Mutations in a minibinder against a bacterial pyrophosphokinase

The surface the binder covers is a patch of strand flanked by helices and a loop, with aromatic and aliphatic side chains lying among several charged ones. It belongs to bacterial 2-amino-4-hydroxy-6-hydroxymethyldihydropteridine pyrophosphokinase, an enzyme of folate synthesis. The structures here are modelled, and every effect on binding is a prediction drawn from them rather than a measurement.

Target sequence: MILVALGANLPSRFGTPAQTLYAALKAMAERGVWPVQISRIWKTAPVPFDETQPWFHNAVAMVETDLEPMALLNTLLAIEEDFGRVRTVRTVRNAPRLLDLDLIVYHEKVIREAETLIVPHPRMGDRAFVLMPMCDLLDDWVHPQSGKTLEQLVALLPDDQKAEPMENGWDG

Starting binder, a helical chain of 66 residues: MTILEQLKIEFKEAAAKSRQAVKDFVAKVLNSPEELKAFLQDRRFSKRVVKKHRKIEKEDAREAAQ

Backbone model:
């Protein structure tokens, strides 16, 4: 089982954040990262909270691929770069990305390779915008490093991480 | 008949016809939001389609290298 998290909170050349996530699924498939199941879209407050930012649209995809973990990570990074960043009249070094793609889980593997490939993703265990979409796909998942169940991880979420499912979010 | 049920029929016909028919089926699904959404509703079906498509891509690559 391989899981990829998707996130967007700003308009893109593809349209709304939901339309951006749809375009990301297509881009993944075109590069040999095949979505085979998708969660609902969840609207989530920024973490850390920032009332000046729009809420995110987040989803988790279960994917099939022949790519090894590093090649998969590099493919996701290339898609993010292709989708681009917000452009302003100011030069901003860390301008927000229009699409976030994160490798969350790669089978039962625990990987720490260089400073860039860490699987499972180091912050997934305490982020509602990852765990809540995962609940749409999984019943009995166990974190391969901590040994905690998905249910246990959800129970430990901070109360201030707001997440709401969008029942028809993929409809546009 | 649902979109998913129609996709299952189309895939069965494409797989019986040719490698190219399967590739054309996959391209059609990827370029249709309604079909892609329906496709992703059935994990067993989508895994079967993807497995077939990946196998075809490997066979085509092997033949092109000869």

The target's strands contribute W34, P35, V36, Q37, I38, M62 and E64, its helices Y22, K26, A29 and D171, and a loop D66. The binder meets them with helices 2, 3 and 4. Each variant is made from the best design so far and compared with it, beginning with the starting binder.

K47R changes a lysine in binder helix 4 that lies against the target's V36 and E64 and forms a salt bridge with E64. The prediction for K47R: probably a neutral change. Arginine keeps the same contacts, salt bridge included, so either long, positive side chain seems to serve. The starting design stays in place.

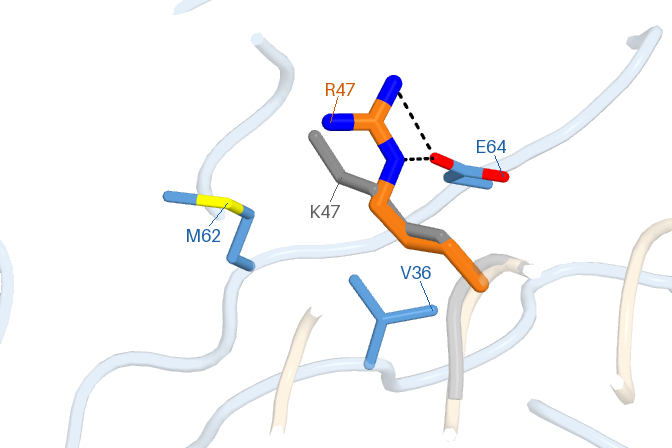
K47R beside target V36, M62 and E64, with the old side chain in gray, the new one in orange and target residues in blue. In every panel, a dashed line is a polar contact in that particular model; the text follows the consensus of the predictions, so the two can differ.

R54H, further along helix 4, replaces an arginine that rests on the target's W34 and pairs with its D66. This mutation in the binding region is predicted to disfavor binding. Histidine makes a hydrogen bond to D66 but leaves W34. Shorter and mostly uncharged, it probably cannot both cover the ring and supply a salt bridge.

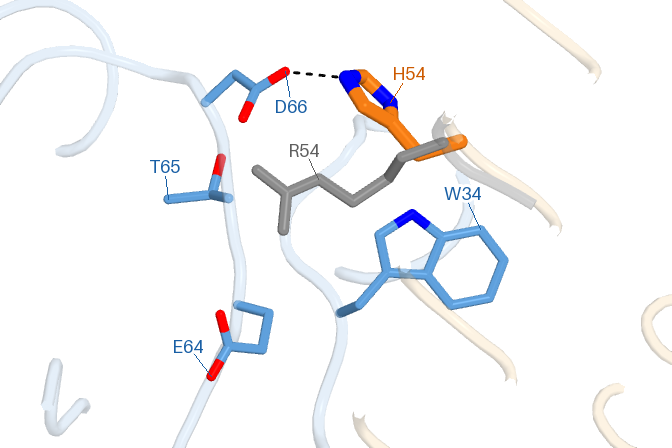
R54H with target W34, E64, T65 and D66.

S46F replaces a small helix 4 serine that touches the target's V36 and hydrogen-bonds to its backbone. With S46F in place, the binder is predicted to fall far below the best design so far. No reliable bound arrangement emerges. A plausible reason is that the helix runs too close to the target strand to admit a phenyl ring.

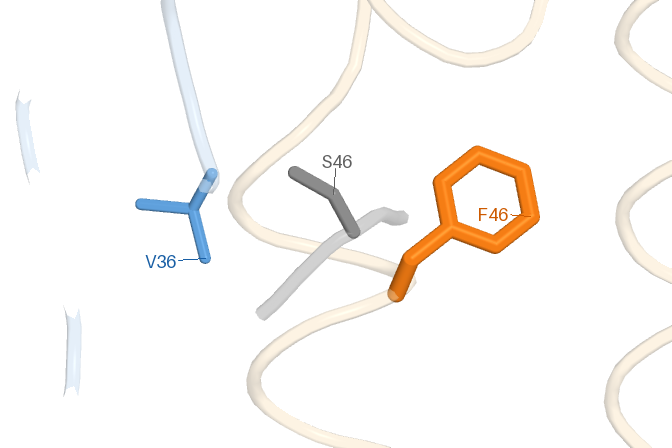
S46F near target V36, with the variant laid onto the earlier design's pose.

L40F alters the helix 3 leucine that sits across the target's P35, V36, Q37 and I38. The computed verdict: probably a much worse binder. Phenylalanine touches the same stretch, while binder V50 gains contact with target V36 and binder K47 stops lying against target E64. The contacts do not explain so large a drop, though the rigid ring may fit less snugly.

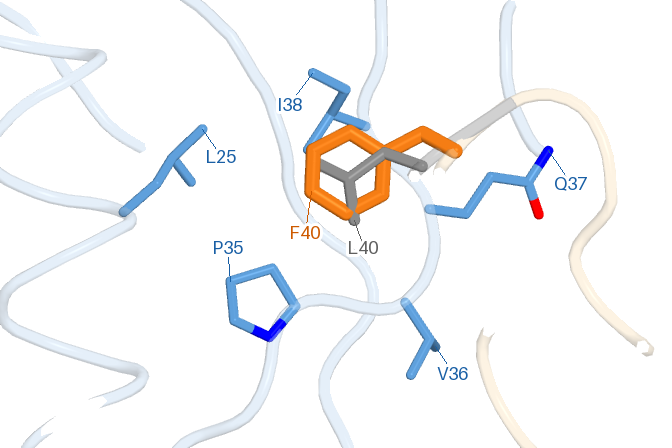
L40F with target L25, P35, V36, Q37 and I38.

N31L removes a helix 2 asparagine that hydrogen-bonds to the target's K26. The mutation is expected to disfavor binding strongly. The variant cannot be placed on the target with confidence. A leucine side chain cannot accept that hydrogen bond, and the position may need a polar group, although a single substitution cannot settle this.

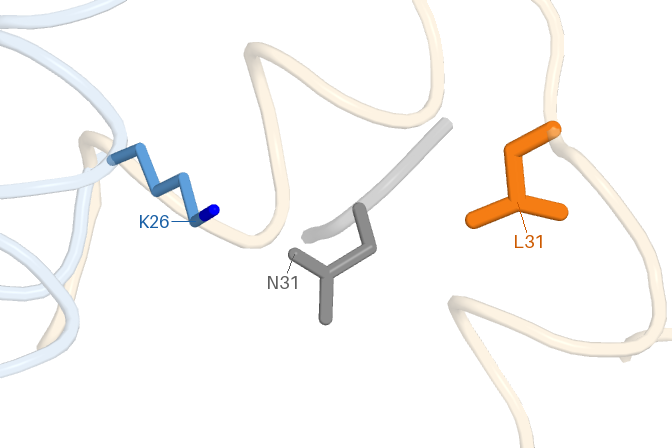
N31L near target K26, with the variant laid onto the earlier design's pose.

R43Q changes a helix 4 arginine that hydrogen-bonds to the target's Q37 and lies along Q37 and M62. With R43Q in place, the modelled binder roughly matches the best design so far. Glutamine preserves these interactions, which suggests that a fairly long polar side chain is enough and the charge is dispensable. The mutation is not carried forward.

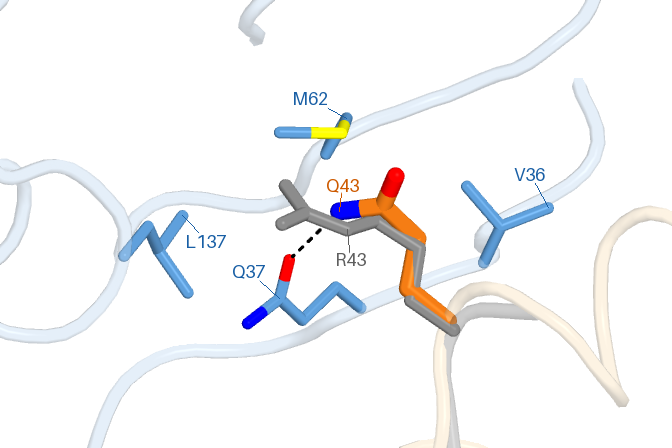
R43Q with target V36, Q37, M62 and L137.

S46E puts glutamate in place of the binder serine that bonds to the backbone of target V36. The forecast for S46E: probably a far weaker binder. The model finds no dependable way to seat it. As with phenylalanine, size may be the trouble, here with the added cost of bringing a charge against a hydrophobic residue.

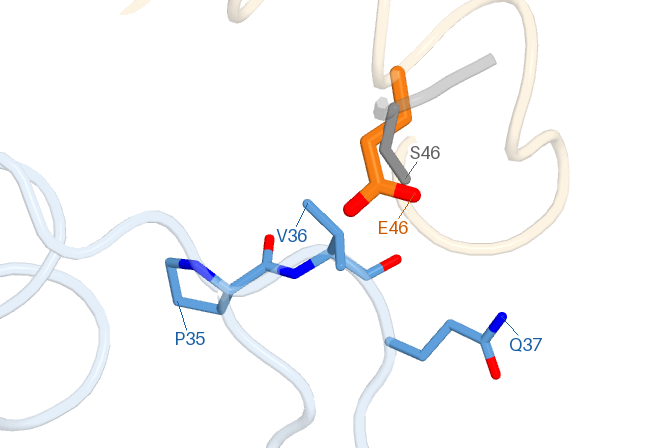
S46E with target P35, V36 and Q37.

L36V shortens the helix 3 leucine that leans on the target's Y22. This change at the interface is predicted to work heavily against binding. Valine still touches Y22, but binder E34 now lies close to target D171, bringing two negative charges together. That repulsion may contribute, as may valine's shorter reach and poorer fit to a helix.

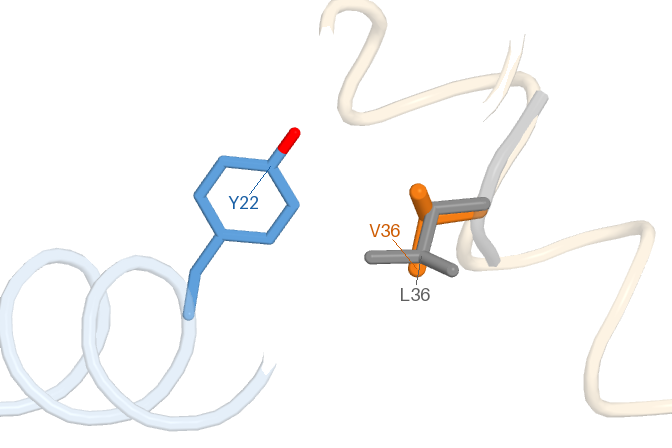
L36V with target Y22.

S46P gives proline to the binder position that touches target V36 and bonds to its backbone. With S46P in place, the binder is expected to perform about as well as the best design so far. Proline keeps the V36 contact without the hydrogen bond. Binder R43 leaves target M62 and bonds to the backbone of target L137, binder V50 reaches V36, and binder K47 loses its salt bridge. Compactness therefore seems to matter more at position 46 than the hydroxyl does. Serine is retained.

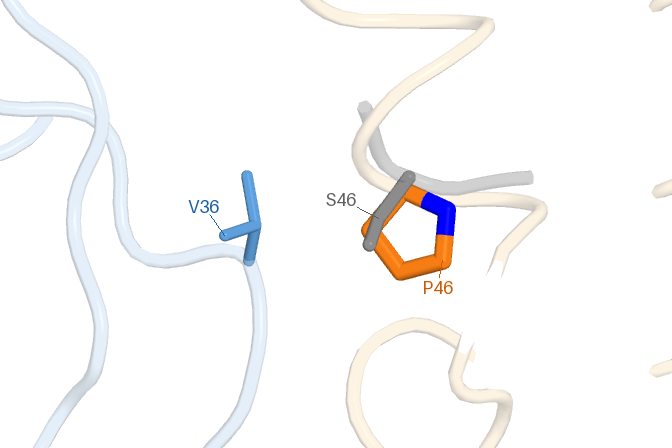
S46P with target V36.

L40N swaps the binder leucine covering target P35 through I38 for a polar residue of similar size. The prediction: probably a much worse binder. No trustworthy complex is obtained. An amide is likely a poor substitute for hydrocarbon against this largely nonpolar stretch.

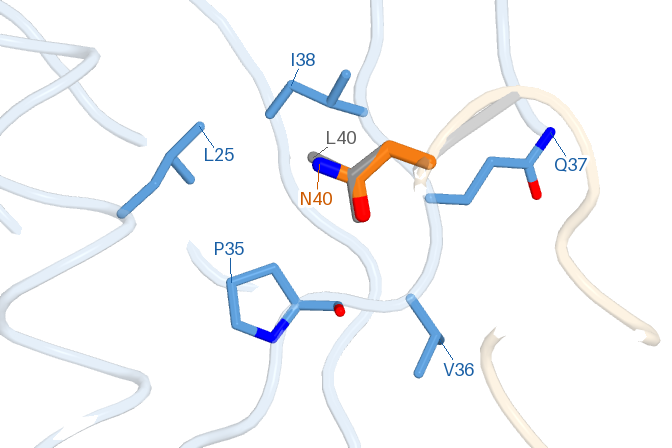
L40N near target L25 and P35 through I38, with the variant laid onto the earlier design's pose.

R54I replaces the binder arginine spanning target W34 and D66 with a branched hydrophobic residue. In the model, this mutation strongly disfavors binding. The binder adopts a different pose, in which I54 touches target M62. Isoleucine has no way to pair with D66, so the arginine may be helping to hold the original orientation.

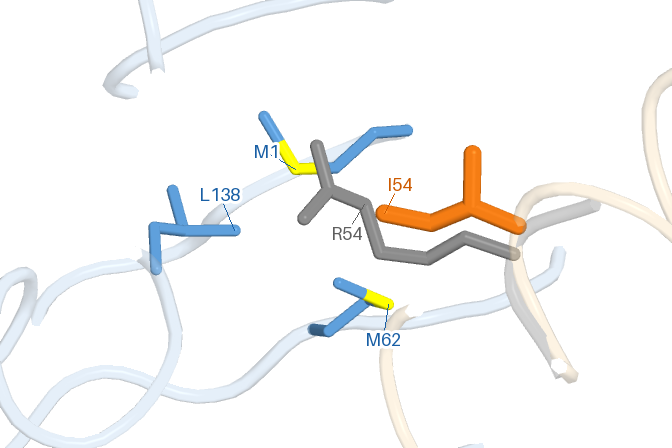
R54I with target M1, M62 and L138, with the old binder laid onto the new pose.

R54P puts proline at the same helix 4 position, again removing the arginine's contacts with target W34 and D66. With R54P in place, the binder is predicted to underperform the best design so far by a wide margin. Proline makes no lasting contact with the target, and the salt bridges from binder K37 to target D171 and from binder K58 to target D66 also disappear. Beyond lacking arginine's reach and charge, it probably distorts the helix here.

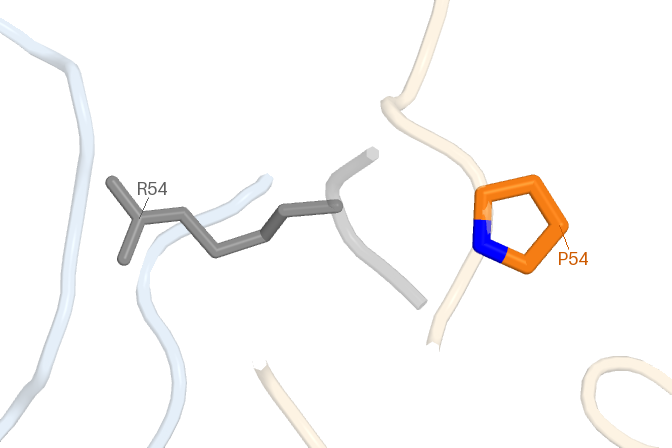
R54P, with the old binder laid onto the new pose and no target residue close enough to be drawn.

L36K introduces a positive charge where the binder's leucine meets target Y22. The computed outlook: probably a far poorer binder. Its position on the target is left unresolved. Taken with L36V, this suggests that the site needs leucine's particular nonpolar shape, whether to meet Y22 or to support the binder's own fold.

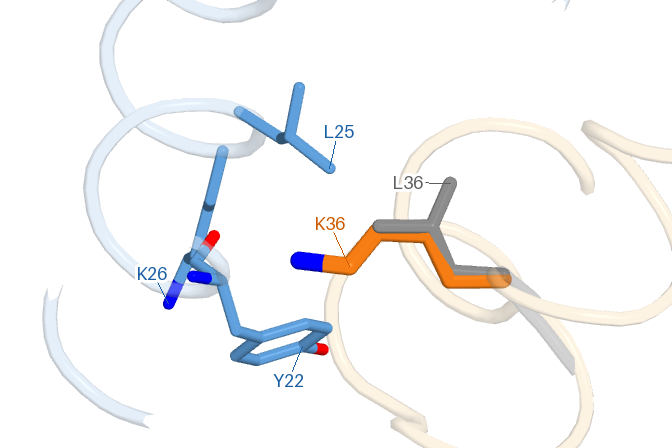
L36K near target Y22, L25 and K26, with the variant laid onto the earlier design's pose.

S18N changes a serine in a binder loop that has no consistent contact with the target. The mutation is predicted to favor binding. Asparagine also stays clear of the target, while binder V50 picks up target V36. That contact appears with L40F and S46P too, without benefit, so it does not explain the gain. An indirect effect on the loop's shape is possible. The S18N variant becomes the best design so far.

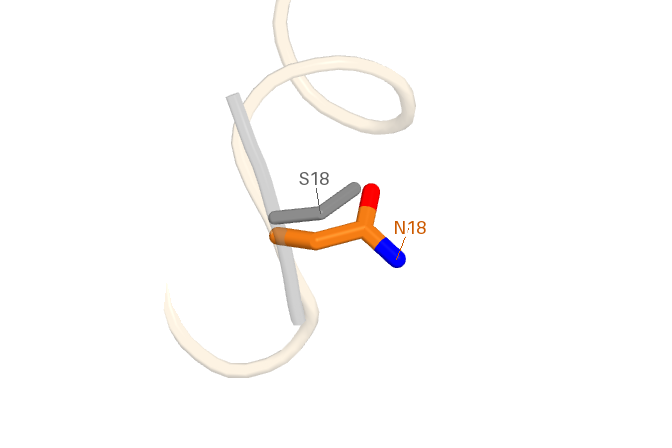
S18N, with no target residue close enough to be drawn.

L40I, made on the S18N design, exchanges the binder leucine over target P35 through I38 for its isomer. With L40I in place, the modelled binder falls well short of the best design so far. Isoleucine keeps P35, V36 and I38 but misses Q37. Binder R43, V50 and R54 also stop resting against target Q37, V36 and W34, respectively. Moving the branch nearer the backbone seems to unsettle the wider interface, so hydrophobicity alone appears insufficient.

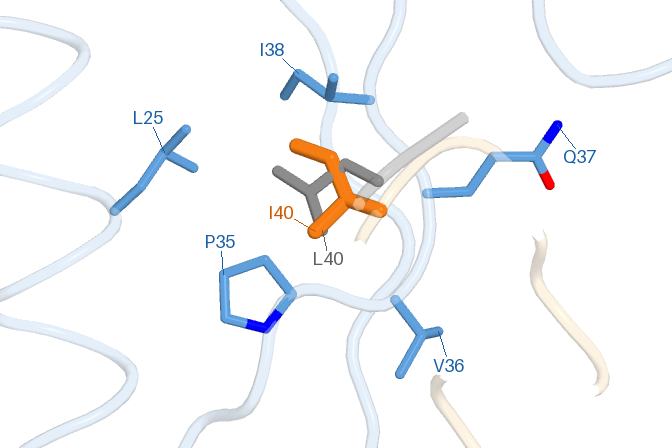
L40I with target L25, P35, V36, Q37 and I38.

P33N replaces a helix 3 proline that, in the current design, touches target Y22 and hydrogen-bonds to it through the backbone. The prediction for P33N: probably a better binder. Asparagine stays against Y22 without that bond, and binder K37 now meets the ring while binder L36 leaves it. Releasing proline's constraint may let the helix settle more favorably, though the contacts alone do not establish this. The best design so far now carries S18N/P33N.

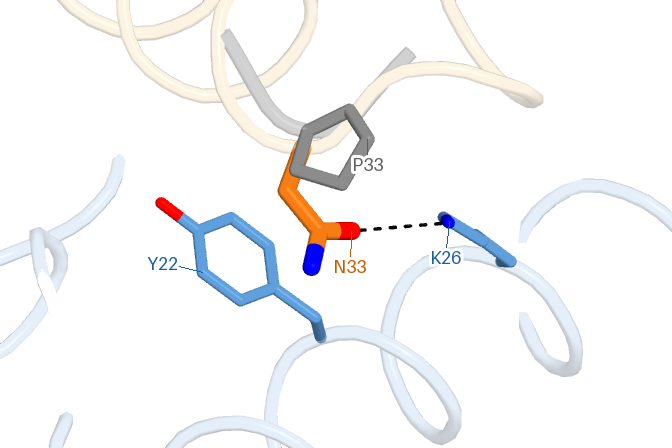
P33N with target Y22 and K26.

S46K lengthens the binder serine that, in this background, simply touches target V36. The mutation is expected to disfavor binding sharply. No convincing bound pose is found. Bulky aromatic, negative and positive side chains all fare alike here while proline is tolerated, which points to limited room more than to charge.

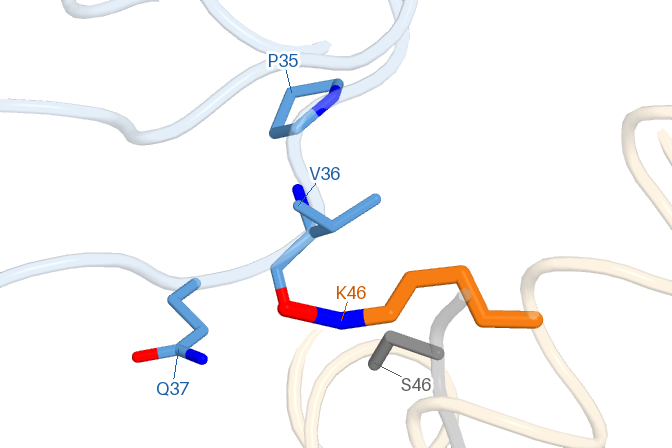
S46K with target P35, V36 and Q37.

L40Y sets a phenol ring in place of the binder leucine lying over target P35 through I38. With L40Y in place, the binder is predicted to trail the best design so far badly. The pose shifts, and tyrosine touches P35, V36 and I38 but not Q37. Binder L36 returns to target Y22, while binder K37 loses its hold on target Y22 and W170. The ring probably displaces helix 3, consistent with a site that needs leucine's size and shape.

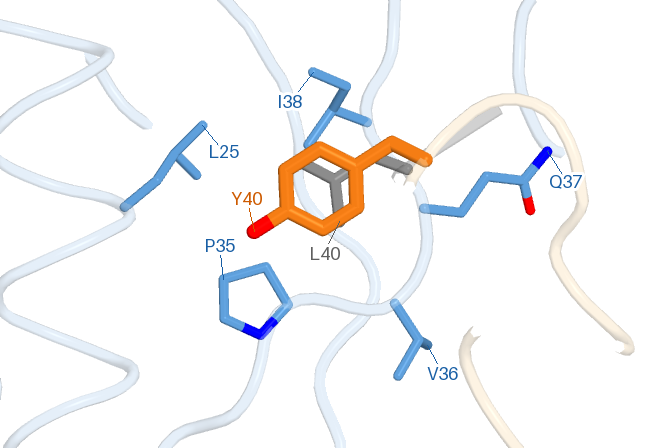
L40Y with target L25, P35, V36, Q37 and I38.

L30F enlarges a helix 2 leucine that touches the target's A29. The computed verdict: probably a neutral change. Phenylalanine keeps A29 and extends to target W34 and P35, and binder L36 gains target L25. There seems to be room for a ring, but the extra contacts bring no clear predicted benefit, and leucine stays.

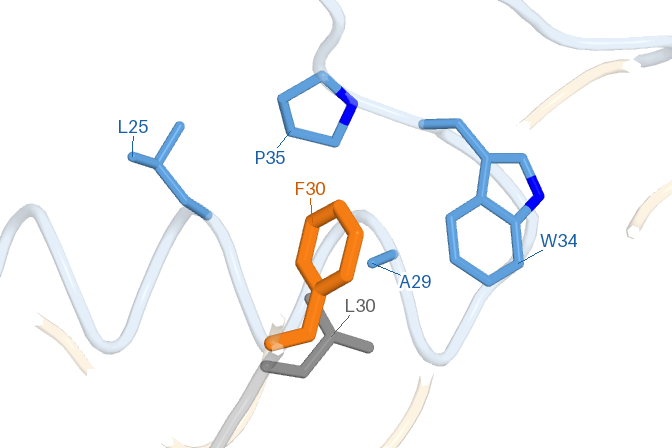
L30F with target L25, A29, W34 and P35.

The best design overall is S18N/P33N. It is predicted to be a far better binder than the start, and its interface is modelled with confidence.

Final sequence: MTILEQLKIEFKEAAAKNRQAVKDFVAKVLNSNEELKAFLQDRRFSKRVVKKHRKIEKEDAREAAQ

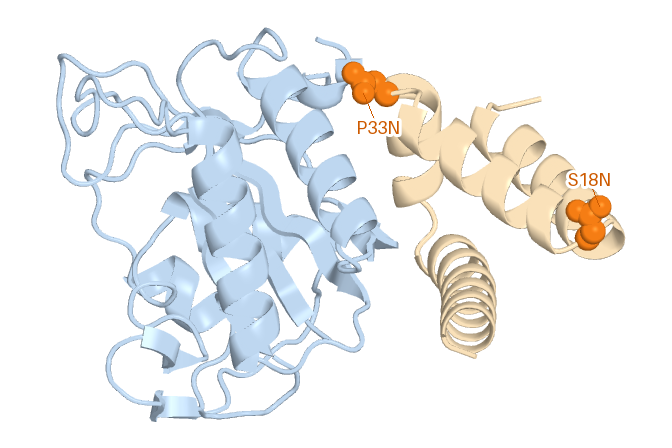
The whole final complex, with the target in pale blue, the binder in pale orange and the side chains that differ from the start as orange spheres.

On this target, the predictions favor a closely fitted cover for the strand from W34 to I38. Binder position 40 wants leucine, since aromatic, polar and even isomeric replacements all carry large predicted costs. Position 46, against target V36, wants a compact residue such as serine or proline. Binder V26, V50 and H53 surround target W34, although none of them is varied here.

Around that center, the predictions favor long, positive side chains facing the target's acids. Arginine at binder position 54 both covers W34 and pairs with D66, and lysine or arginine at 47 pairs with E64. Binder K58 and K37, both untested, meet target D66 and D171. Position 43 accepts arginine or glutamine against target Q37 and M62, and position 30 accepts leucine or phenylalanine against target A29.

Asparagine is favored at binder position 33, beside target Y22, and at 18, away from the interface. Binder L36 and N31 are best kept as well, even though neither shows a direct target contact in the final model. The changes to avoid are large side chains at 46, shorter uncharged ones at 54, valine or lysine at 36, leucine at 31, and departures from leucine at 40.